# Side-chain swaps in an antibody Fv against an HMA domain-containing protein

The target was an HMA domain-containing protein from Bacteroidota: MNTVFTIEPGVEVLVFRTNIRFKKDLRQVSAALDNTPGIRRWNVDREDTDKVLRIESTRLQPADIIQLITAAGFHCEELPE

The starting Fv, numbered sequentially along each chain, was: VH: QVQLQESGPGLVKPSETLSLTCTVSGFINYWDLLHWVRQAPGKGLEWLGVIRYDGSTYYNTPFTSRLTISVDTSKNQFSLKLSSVTAADTAVYYCARDDFVSPFHWGQGTLVTVSS VL: EIVLTQSPDFQSVTPKEKVTITCRASQSVGKSLHWYQQKPDQSPKLLIKSASTLESGIPSRFSGSGSGTDFTLTINSLEAEDAATYYCQQDLSYPLTFGQGTKLEIK

Backbone model:
Amino acid sequence: MNTVFTIEPGVEVLVFRTNIRFKKDLRQVSAALDNTPGIRRWNVDREDTDKVLRIESTRLQPADIIQLITAAGFHCEELPE
Amino acid sequence: QVQLQESGPGLVKPSETLSLTCTVSGFINYWDLLHWVRQAPGKGLEWLGVIRYDGSTYYNTPFTSRLTISVDTSKNQFSLKLSSVTAADTAVYYCARDDFVSPFHWGQGTLVTVSS
Amino acid sequence: EIVLTQSPDFQSVTPKEKVTITCRASQSVGKSLHWYQQKPDQSPKLLIKSASTLESGIPSRFSGSGSGTDFTLTINSLEAEDAATYYCQQDLSYPLTFGQGTKLEIK
Repeated sequence: MNTVFTIEPGVEVLVFRTNIRFKKDLRQVSAALDNTPGIRRWNVDREDTDKVLRIESTRLQPADIIQLITAAGFHCEELPE
Repeated sequence: QVQLQESGPGLVKPSETLSLTCTVSGFINYWDLLHWVRQAPGKGLEWLGVIRYDGSTYYNTPFTSRLTISVDTSKNQFSLKLSSVTAADTAVYYCARDDFVSPFHWGQGTLVTVSS
Repeated sequence: EIVLTQSPDFQSVTPKEKVTITCRASQSVGKSLHWYQQKPDQSPKLLIKSASTLESGIPSRFSGSGSGTDFTLTINSLEAEDAATYYCQQDLSYPLTFGQGTKLEIK
């Protein structure tokens, strides 16, 4: 039995554990993520212990997001399903 | 199939402003990325910039001072203005649409010649 | 800016032969790499999206592979109509960039 996880039009939700904590951190992350065409929307739940980064995207892999966030100076690892 | 069509003058004088419009048959969706690309005769493809439904833009670095892209979603159109043109701006200009399912679907292109 | 370098710049090929075109990125683009075909006096046409996904309506003799920095477009049995210039393009980050193009001619 298949469960539909993808929202049209091919948007996928990717989630990550990070260390993005402060308001200034969001500005650095925004510079990286807003420069990425395949990201539709993103947010960070800084109240969560894991500082969960949520990415709505098309055609991007978790490794692409990890590369972007790590290059911006932050820890980023894929959360388990 | 949905098509994109460029329109505008084919001849522009040096130092003037090149102005083109792309008409999207169908509907511009709020998730669309709307691009301009050009190709000088016998040369490769050069990305100029992008505009979103909300009017936000990103321009390629060499063009940031001369390029303006705008969108009119009620007319299903987006436009390019390139100021202070020279002969180096002679090219075929393409509009293109990324609908998040697929990258670029291209318009037919329009040749713009910059000549005195 | 991410530079895409294609090889070869030009290739003269015999119909029915296998053709391989490569695209190398100056830094990882993941699978955010696309292939376009441009015939003389025509606009580019999407062939392969996301490195390996064949666009609807494109013949199955076209295929793409790779991820990260090294990508390949393959035409498994060249047809005369495949004479064109082929471009790779990345859209991982702005500015979007294209390879310099690979021109295929029929012998």

All structures and outcomes here were computed rather than measured, so every statement about binding is a prediction.

## Heavy p.Pro103Gln

Heavy p.Pro103Gln probably impaired binding relative to the starting design. The CDR-H3 proline had only grazed target Arg59, and the mutant could not be placed reliably. So faint a contact explained little, although proline's rigid ring may have helped to shape the loop.

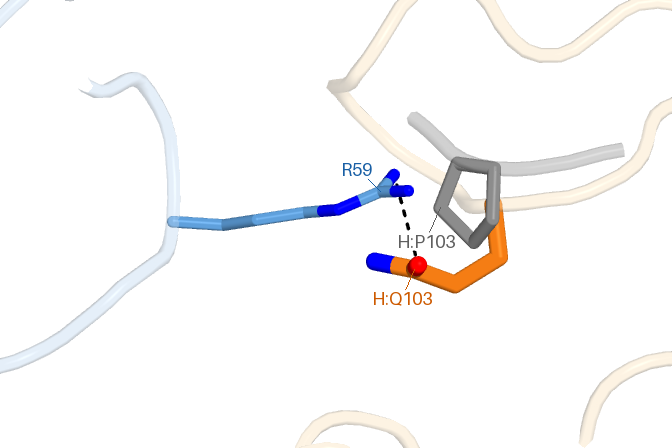
Heavy p.Pro103Gln beside target Arg59, with the old side chain gray, the new one orange and the target blue. Here and below, any dashes link polar atoms that lie close in one sampled model; a bond that most other predictions lack is treated as absent in the text.

## Heavy p.Tyr58His

When the binder took on heavy p.Tyr58His, predicted binding improved. In CDR-H2, tyrosine had rested against target Asn35, whereas histidine hydrogen-bonded to the backbone of target Asp34. The smaller, polar ring apparently suited this helical stretch, and the mutant became the best design so far.

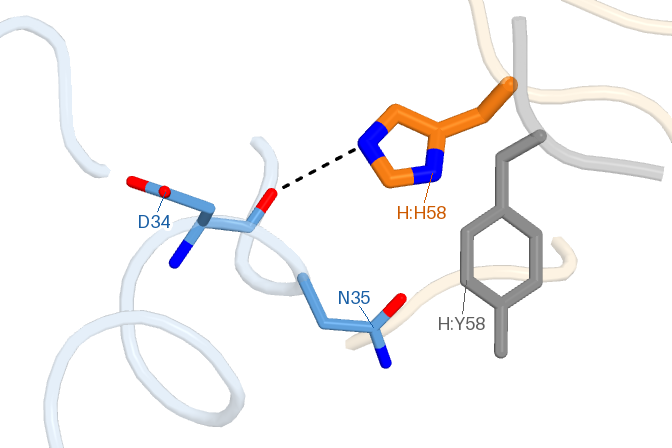
Heavy p.Tyr58His with target Asp34 and Asn35.

## Heavy p.Asp98Gln

Predicted affinity after heavy p.Asp98Gln was greatly reduced. The CDR-H3 aspartate had formed a salt bridge with target Arg59, and no dependable pose emerged with glutamine. A longer, neutral amide presumably could not replace the charge pairing. Aspartate stayed.

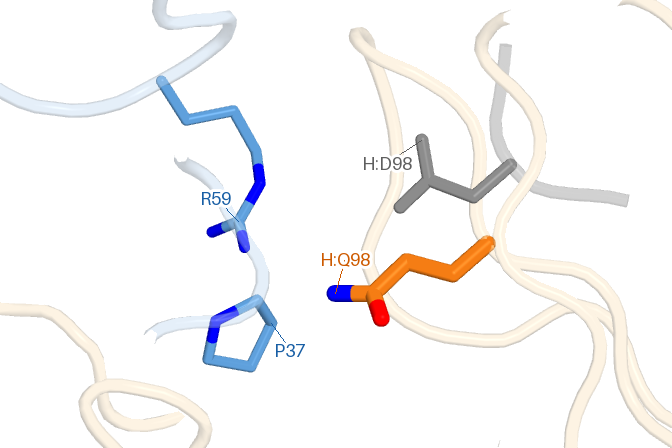
Heavy p.Asp98Gln with target Pro37 and Arg59.

## Light p.Leu92Lys

The light p.Leu92Lys mutant was modelled as a weaker binder and was set aside. The CDR-L3 leucine had brushed target Asn35, Thr36, Pro37, Leu60 and Asp64. Lysine kept these faint contacts except that with target Leu60, but formed no salt bridge with target Asp64. Heavy Trp31 gained packing against target Val11, while light Tyr94 lost a backbone hydrogen bond to target Asn35. An unpaired charge may have been costly in this partly nonpolar site.

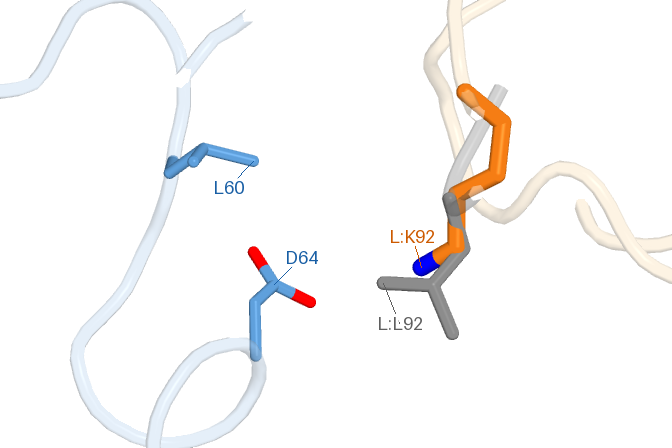
Light p.Leu92Lys with target Leu60 and Asp64.

## Light p.Tyr94Val

Light p.Tyr94Val was predicted to impair binding severely and was dropped. This CDR-L3 tyrosine had lain against target Asn35 and Pro37, with backbone hydrogen bonding to the asparagine. The mutant's placement was uncertain, but a short, branched valine seemed unlikely to cover the same surface as the ring.

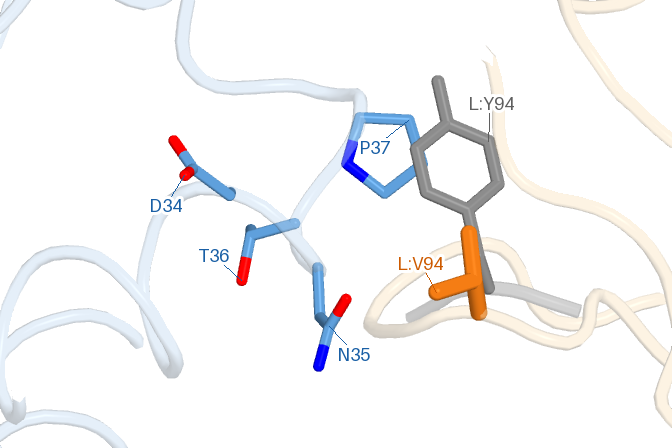
Light p.Tyr94Val with target Asp34, Asn35, Thr36 and Pro37.

## Light p.Tyr94Arg

With light p.Tyr94Arg, the computed result was a large loss of binding. Again, no trustworthy pose showed what became of the contacts with target Asn35 and Pro37. Arginine offered length and hydrogen-bond donors, so its failure alongside valine suggested that the aromatic ring mattered. Tyrosine was retained.

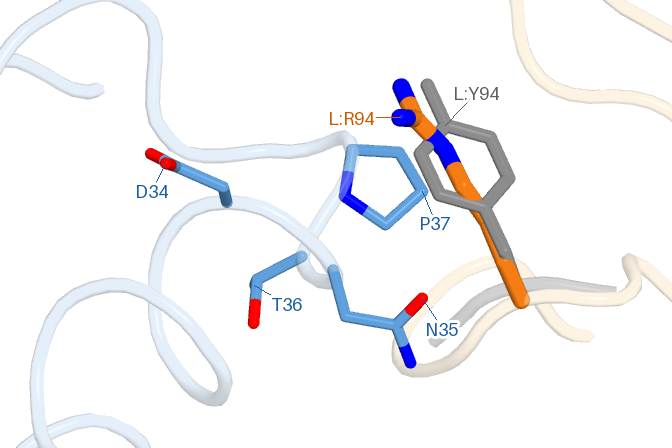
Light p.Tyr94Arg laid onto the earlier design's pose, with target Asp34 through Pro37.

## Heavy p.Phe27Ile and heavy p.Asp99Val

Expected affinity after heavy p.Phe27Ile and heavy p.Asp99Val fell sharply, and neither swap was kept. The CDR-H1 phenylalanine had packed against target Thr6, and the CDR-H3 aspartate had scarcely reached target Pro9. The double mutant had no reliable pose, and the loss could not be assigned to either swap.

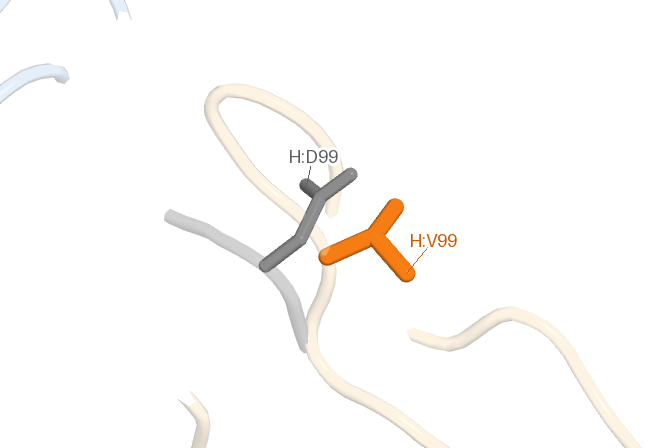
Heavy p.Asp99Val laid onto the earlier design's pose, with no target residue near enough to draw.

## Heavy p.Asp98Asn and light p.Ser32Met

The mutant carrying heavy p.Asp98Asn and light p.Ser32Met behaved as a far poorer binder in the prediction and was discarded. The aspartate had paired with target Arg59, while the CDR-L1 serine had skimmed target Leu60. The new contacts could not be established. Loss of the charge would fit the earlier glutamine result, but the bulkier methionine might also have contributed.

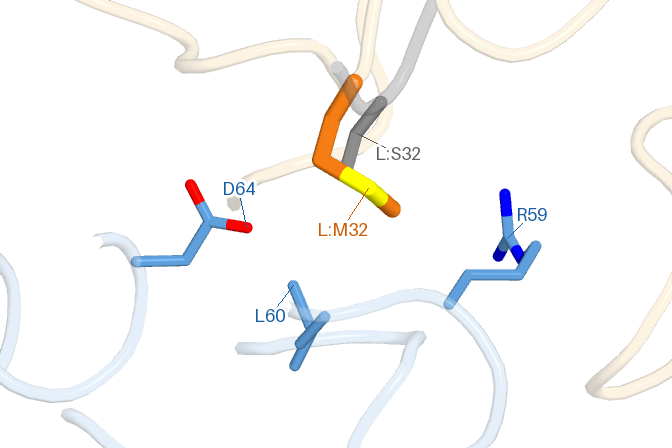
Light p.Ser32Met with target Arg59, Leu60 and Asp64.

## Heavy p.Val101Lys and light p.Leu92Phe

Together, heavy p.Val101Lys and light p.Leu92Phe improved predicted binding, and both entered the best design so far. In CDR-H3, valine's packing against target Pro9 gave way to a glancing contact between lysine and target Arg59. In CDR-L3, phenylalanine settled against target Asp64, which leucine had only brushed. Heavy Trp31 also gained contact with target Val11. A broad, uncharged ring may have filled the light-chain site better than leucine or lysine, although neither swap was tested alone.

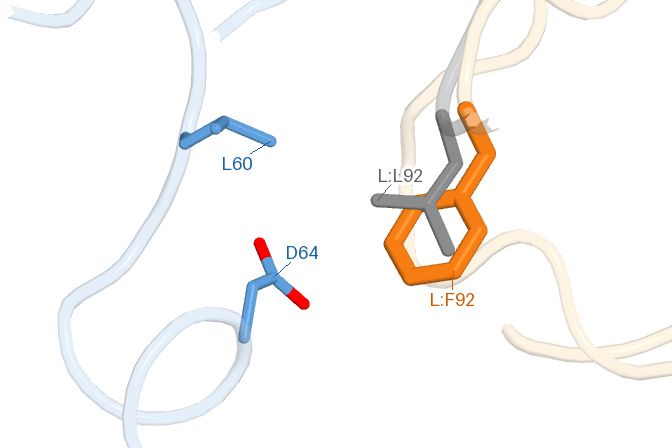
Light p.Leu92Phe with target Leu60 and Asp64.

## Heavy p.Tyr30Gln and light p.Ser32Phe

When the binder took on heavy p.Tyr30Gln and light p.Ser32Phe, modelled binding dropped steeply. The CDR-H1 tyrosine had leaned on target Arg41 and hydrogen-bonded to target Glu56, whereas glutamine only hydrogen-bonded to that arginine. The new phenylalanine pressed against target Arg59 and Leu60, which serine had hardly reached.

Heavy Trp31 gained packing with target Arg40 and a hydrogen bond to target Glu56. However, packing was lost between heavy Pro103 and target Arg59, and between light Phe92 and target Asp64. Crowding by the new ring or removal of the tyrosine could have been responsible, and neither swap was kept.

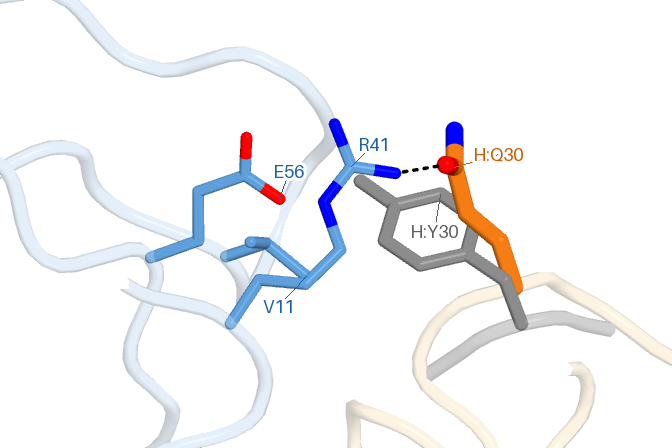
Heavy p.Tyr30Gln with target Val11, Arg41 and Glu56.

## Light p.Ser50Asp

Computed affinity after light p.Ser50Asp was reduced, so serine stayed. That CDR-L2 residue had made only marginal contact with target Arg59, while aspartate packed against it and formed a salt bridge. The contacts did not explain the loss. Possibly the arginine, already paired with heavy Asp98 and light Asp91, could not repay the cost of stripping water from another carboxylate.

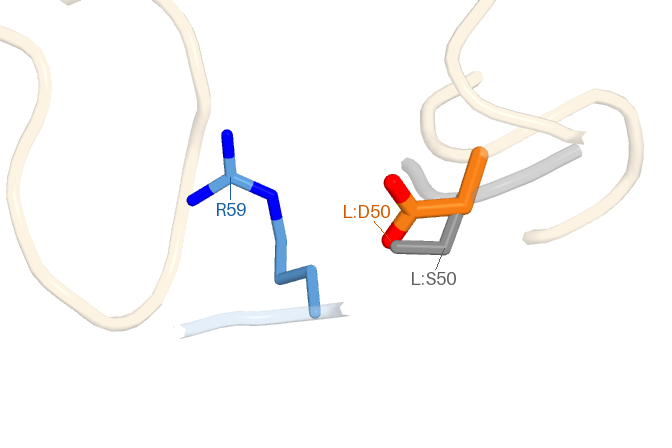
Light p.Ser50Asp with target Arg59.

## Heavy p.Phe100Ser

The heavy p.Phe100Ser mutant was modelled as an improved binder and became the best design so far. The CDR-H3 phenylalanine had covered target Pro9 and Gly10. Serine instead hydrogen-bonded to the backbone of target Pro9 and, through its own backbone, to target Arg59.

Heavy Tyr30 moved its hydrogen bond from target Glu56 to target Arg41, heavy Trp31 gained packing with target Arg40, and heavy Lys101 came to rest on target Pro9. A small polar residue plausibly let the loops fit together more closely.

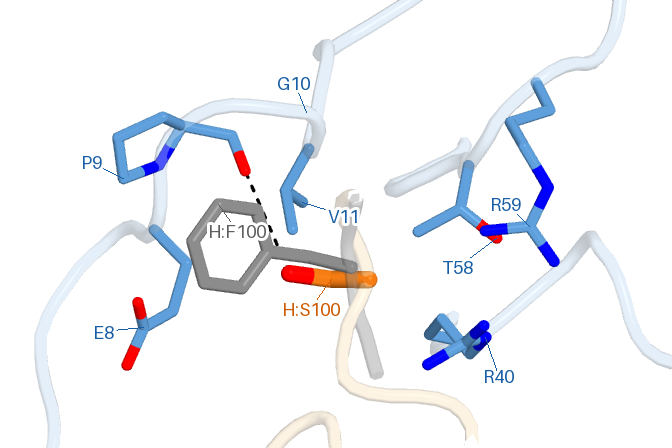
Heavy p.Phe100Ser with target Glu8 through Val11, Arg40, Thr58 and Arg59.

## Light p.Tyr94Asp

Light p.Tyr94Asp was expected to weaken binding greatly and was not adopted. Tyrosine had still engaged target Asn35 and Pro37, and the mutant could not be positioned with confidence. An acid thus fared as valine and arginine had, reinforcing the inference that this surface favored a ring.

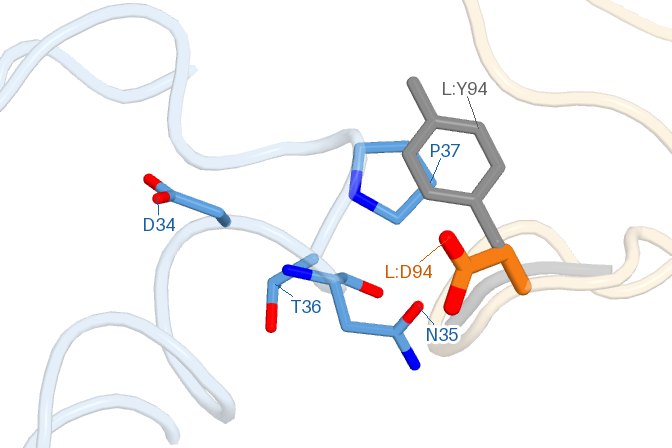
Light p.Tyr94Asp laid onto the earlier design's pose, with target Asp34 through Pro37.

## Light p.Ser93Arg

With light p.Ser93Arg, the result was essentially no change in predicted binding. The CDR-L3 serine had lightly touched target Asn35 and Pro37. Arginine lay along target Asn35 and hydrogen-bonded to target Thr36 and the backbone of target Ala32. The cost of ordering a flexible side chain may have offset these gains, and serine was kept.

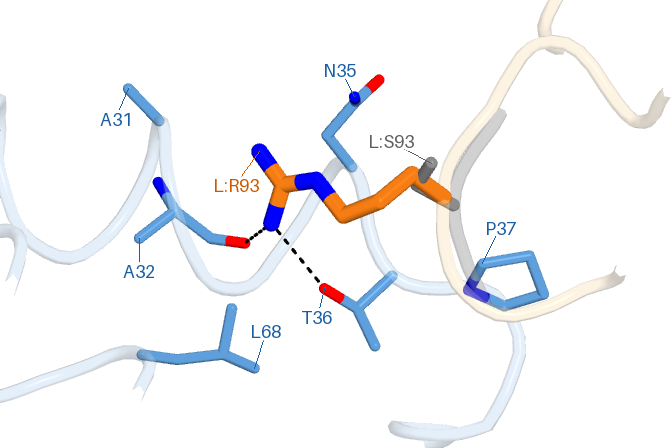
Light p.Ser93Arg with target Ala31, Ala32, Asn35, Thr36, Pro37 and Leu68.

## Heavy p.Phe27Met

Modelled affinity after heavy p.Phe27Met was about the same, and the swap was not carried forward. In this background, neither side chain made a lasting target contact, which probably explained the tolerance. Heavy Tyr30 switched its hydrogen bond from target Arg41 to target Glu56, and light Phe92 lost its packing with target Leu68.

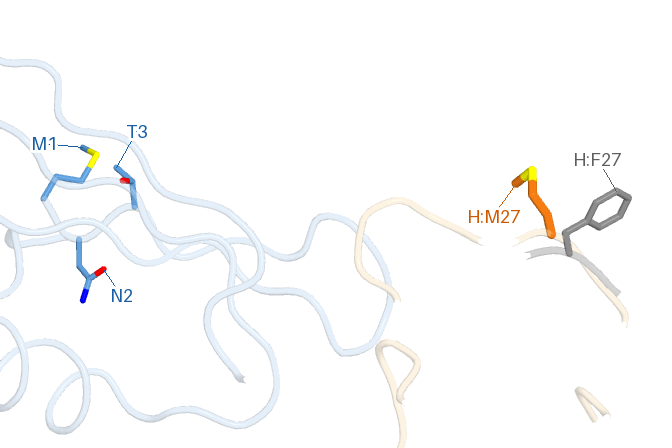
Heavy p.Phe27Met with target Met1, Asn2 and Thr3.

## Heavy p.Trp31Lys

The heavy p.Trp31Lys mutant was predicted to bind about as well as the best design so far. In CDR-H1, lysine preserved tryptophan's packing with target Glu8 and Val11 and its backbone hydrogen bond to target Arg40, but no longer packed against target Arg40 or Glu56. Heavy Ser100 gained contact with target Gly10 and Thr58, perhaps in compensation, and the hydrogen bond from heavy Tyr30 again moved from target Arg41 to Glu56. Tryptophan stayed.

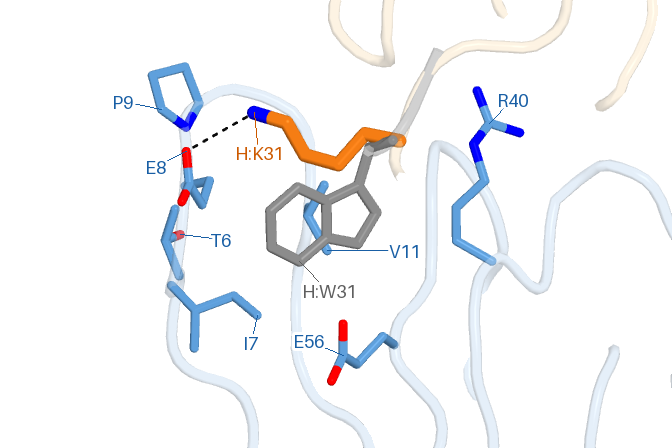
Heavy p.Trp31Lys with target Thr6 through Pro9, Val11, Arg40 and Glu56.

## The final design and the target's preferences

The best design overall carried heavy p.Tyr58His, p.Phe100Ser and p.Val101Lys with light p.Leu92Phe. Its interface was modelled with confidence, and it was predicted to bind far better than the start.

Its sequence was: VH: QVQLQESGPGLVKPSETLSLTCTVSGFINYWDLLHWVRQAPGKGLEWLGVIRYDGSTHYNTPFTSRLTISVDTSKNQFSLKLSSVTAADTAVYYCARDDSKSPFHWGQGTLVTVSS VL: EIVLTQSPDFQSVTPKEKVTITCRASQSVGKSLHWYQQKPDQSPKLLIKSASTLESGIPSRFSGSGSGTDFTLTINSLEAEDAATYYCQQDFSYPLTFGQGTKLEIK

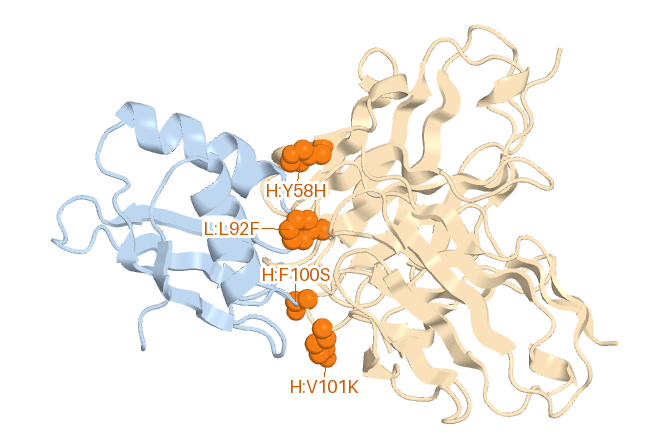
The whole final complex, with the target pale blue, the binder pale orange and side chains that differ from the start as orange spheres.

The predictions favored an acid at heavy 98, which in the final design bridged target Arg40 and Arg59, with light Asp91 also pairing with the latter. They favored tyrosine at light 94 against target Asn35 and Pro37, and compact polar residues able to reach the target backbone: histidine at heavy 58 and serine at heavy 100. Light Phe92, against target Leu60, Asp64 and Leu68, was supported only jointly with heavy Lys101. Heavy 27 tolerated methionine, heavy 31 lysine and light 93 arginine.

The predictions disfavored neutralizing heavy Asp98, replacing light Tyr94 with a nonaromatic residue, and placing glutamine at heavy 103, lysine at light 92 or another acid at light 50. Bulk at light 32 remained suspect, although it was only tried alongside other swaps.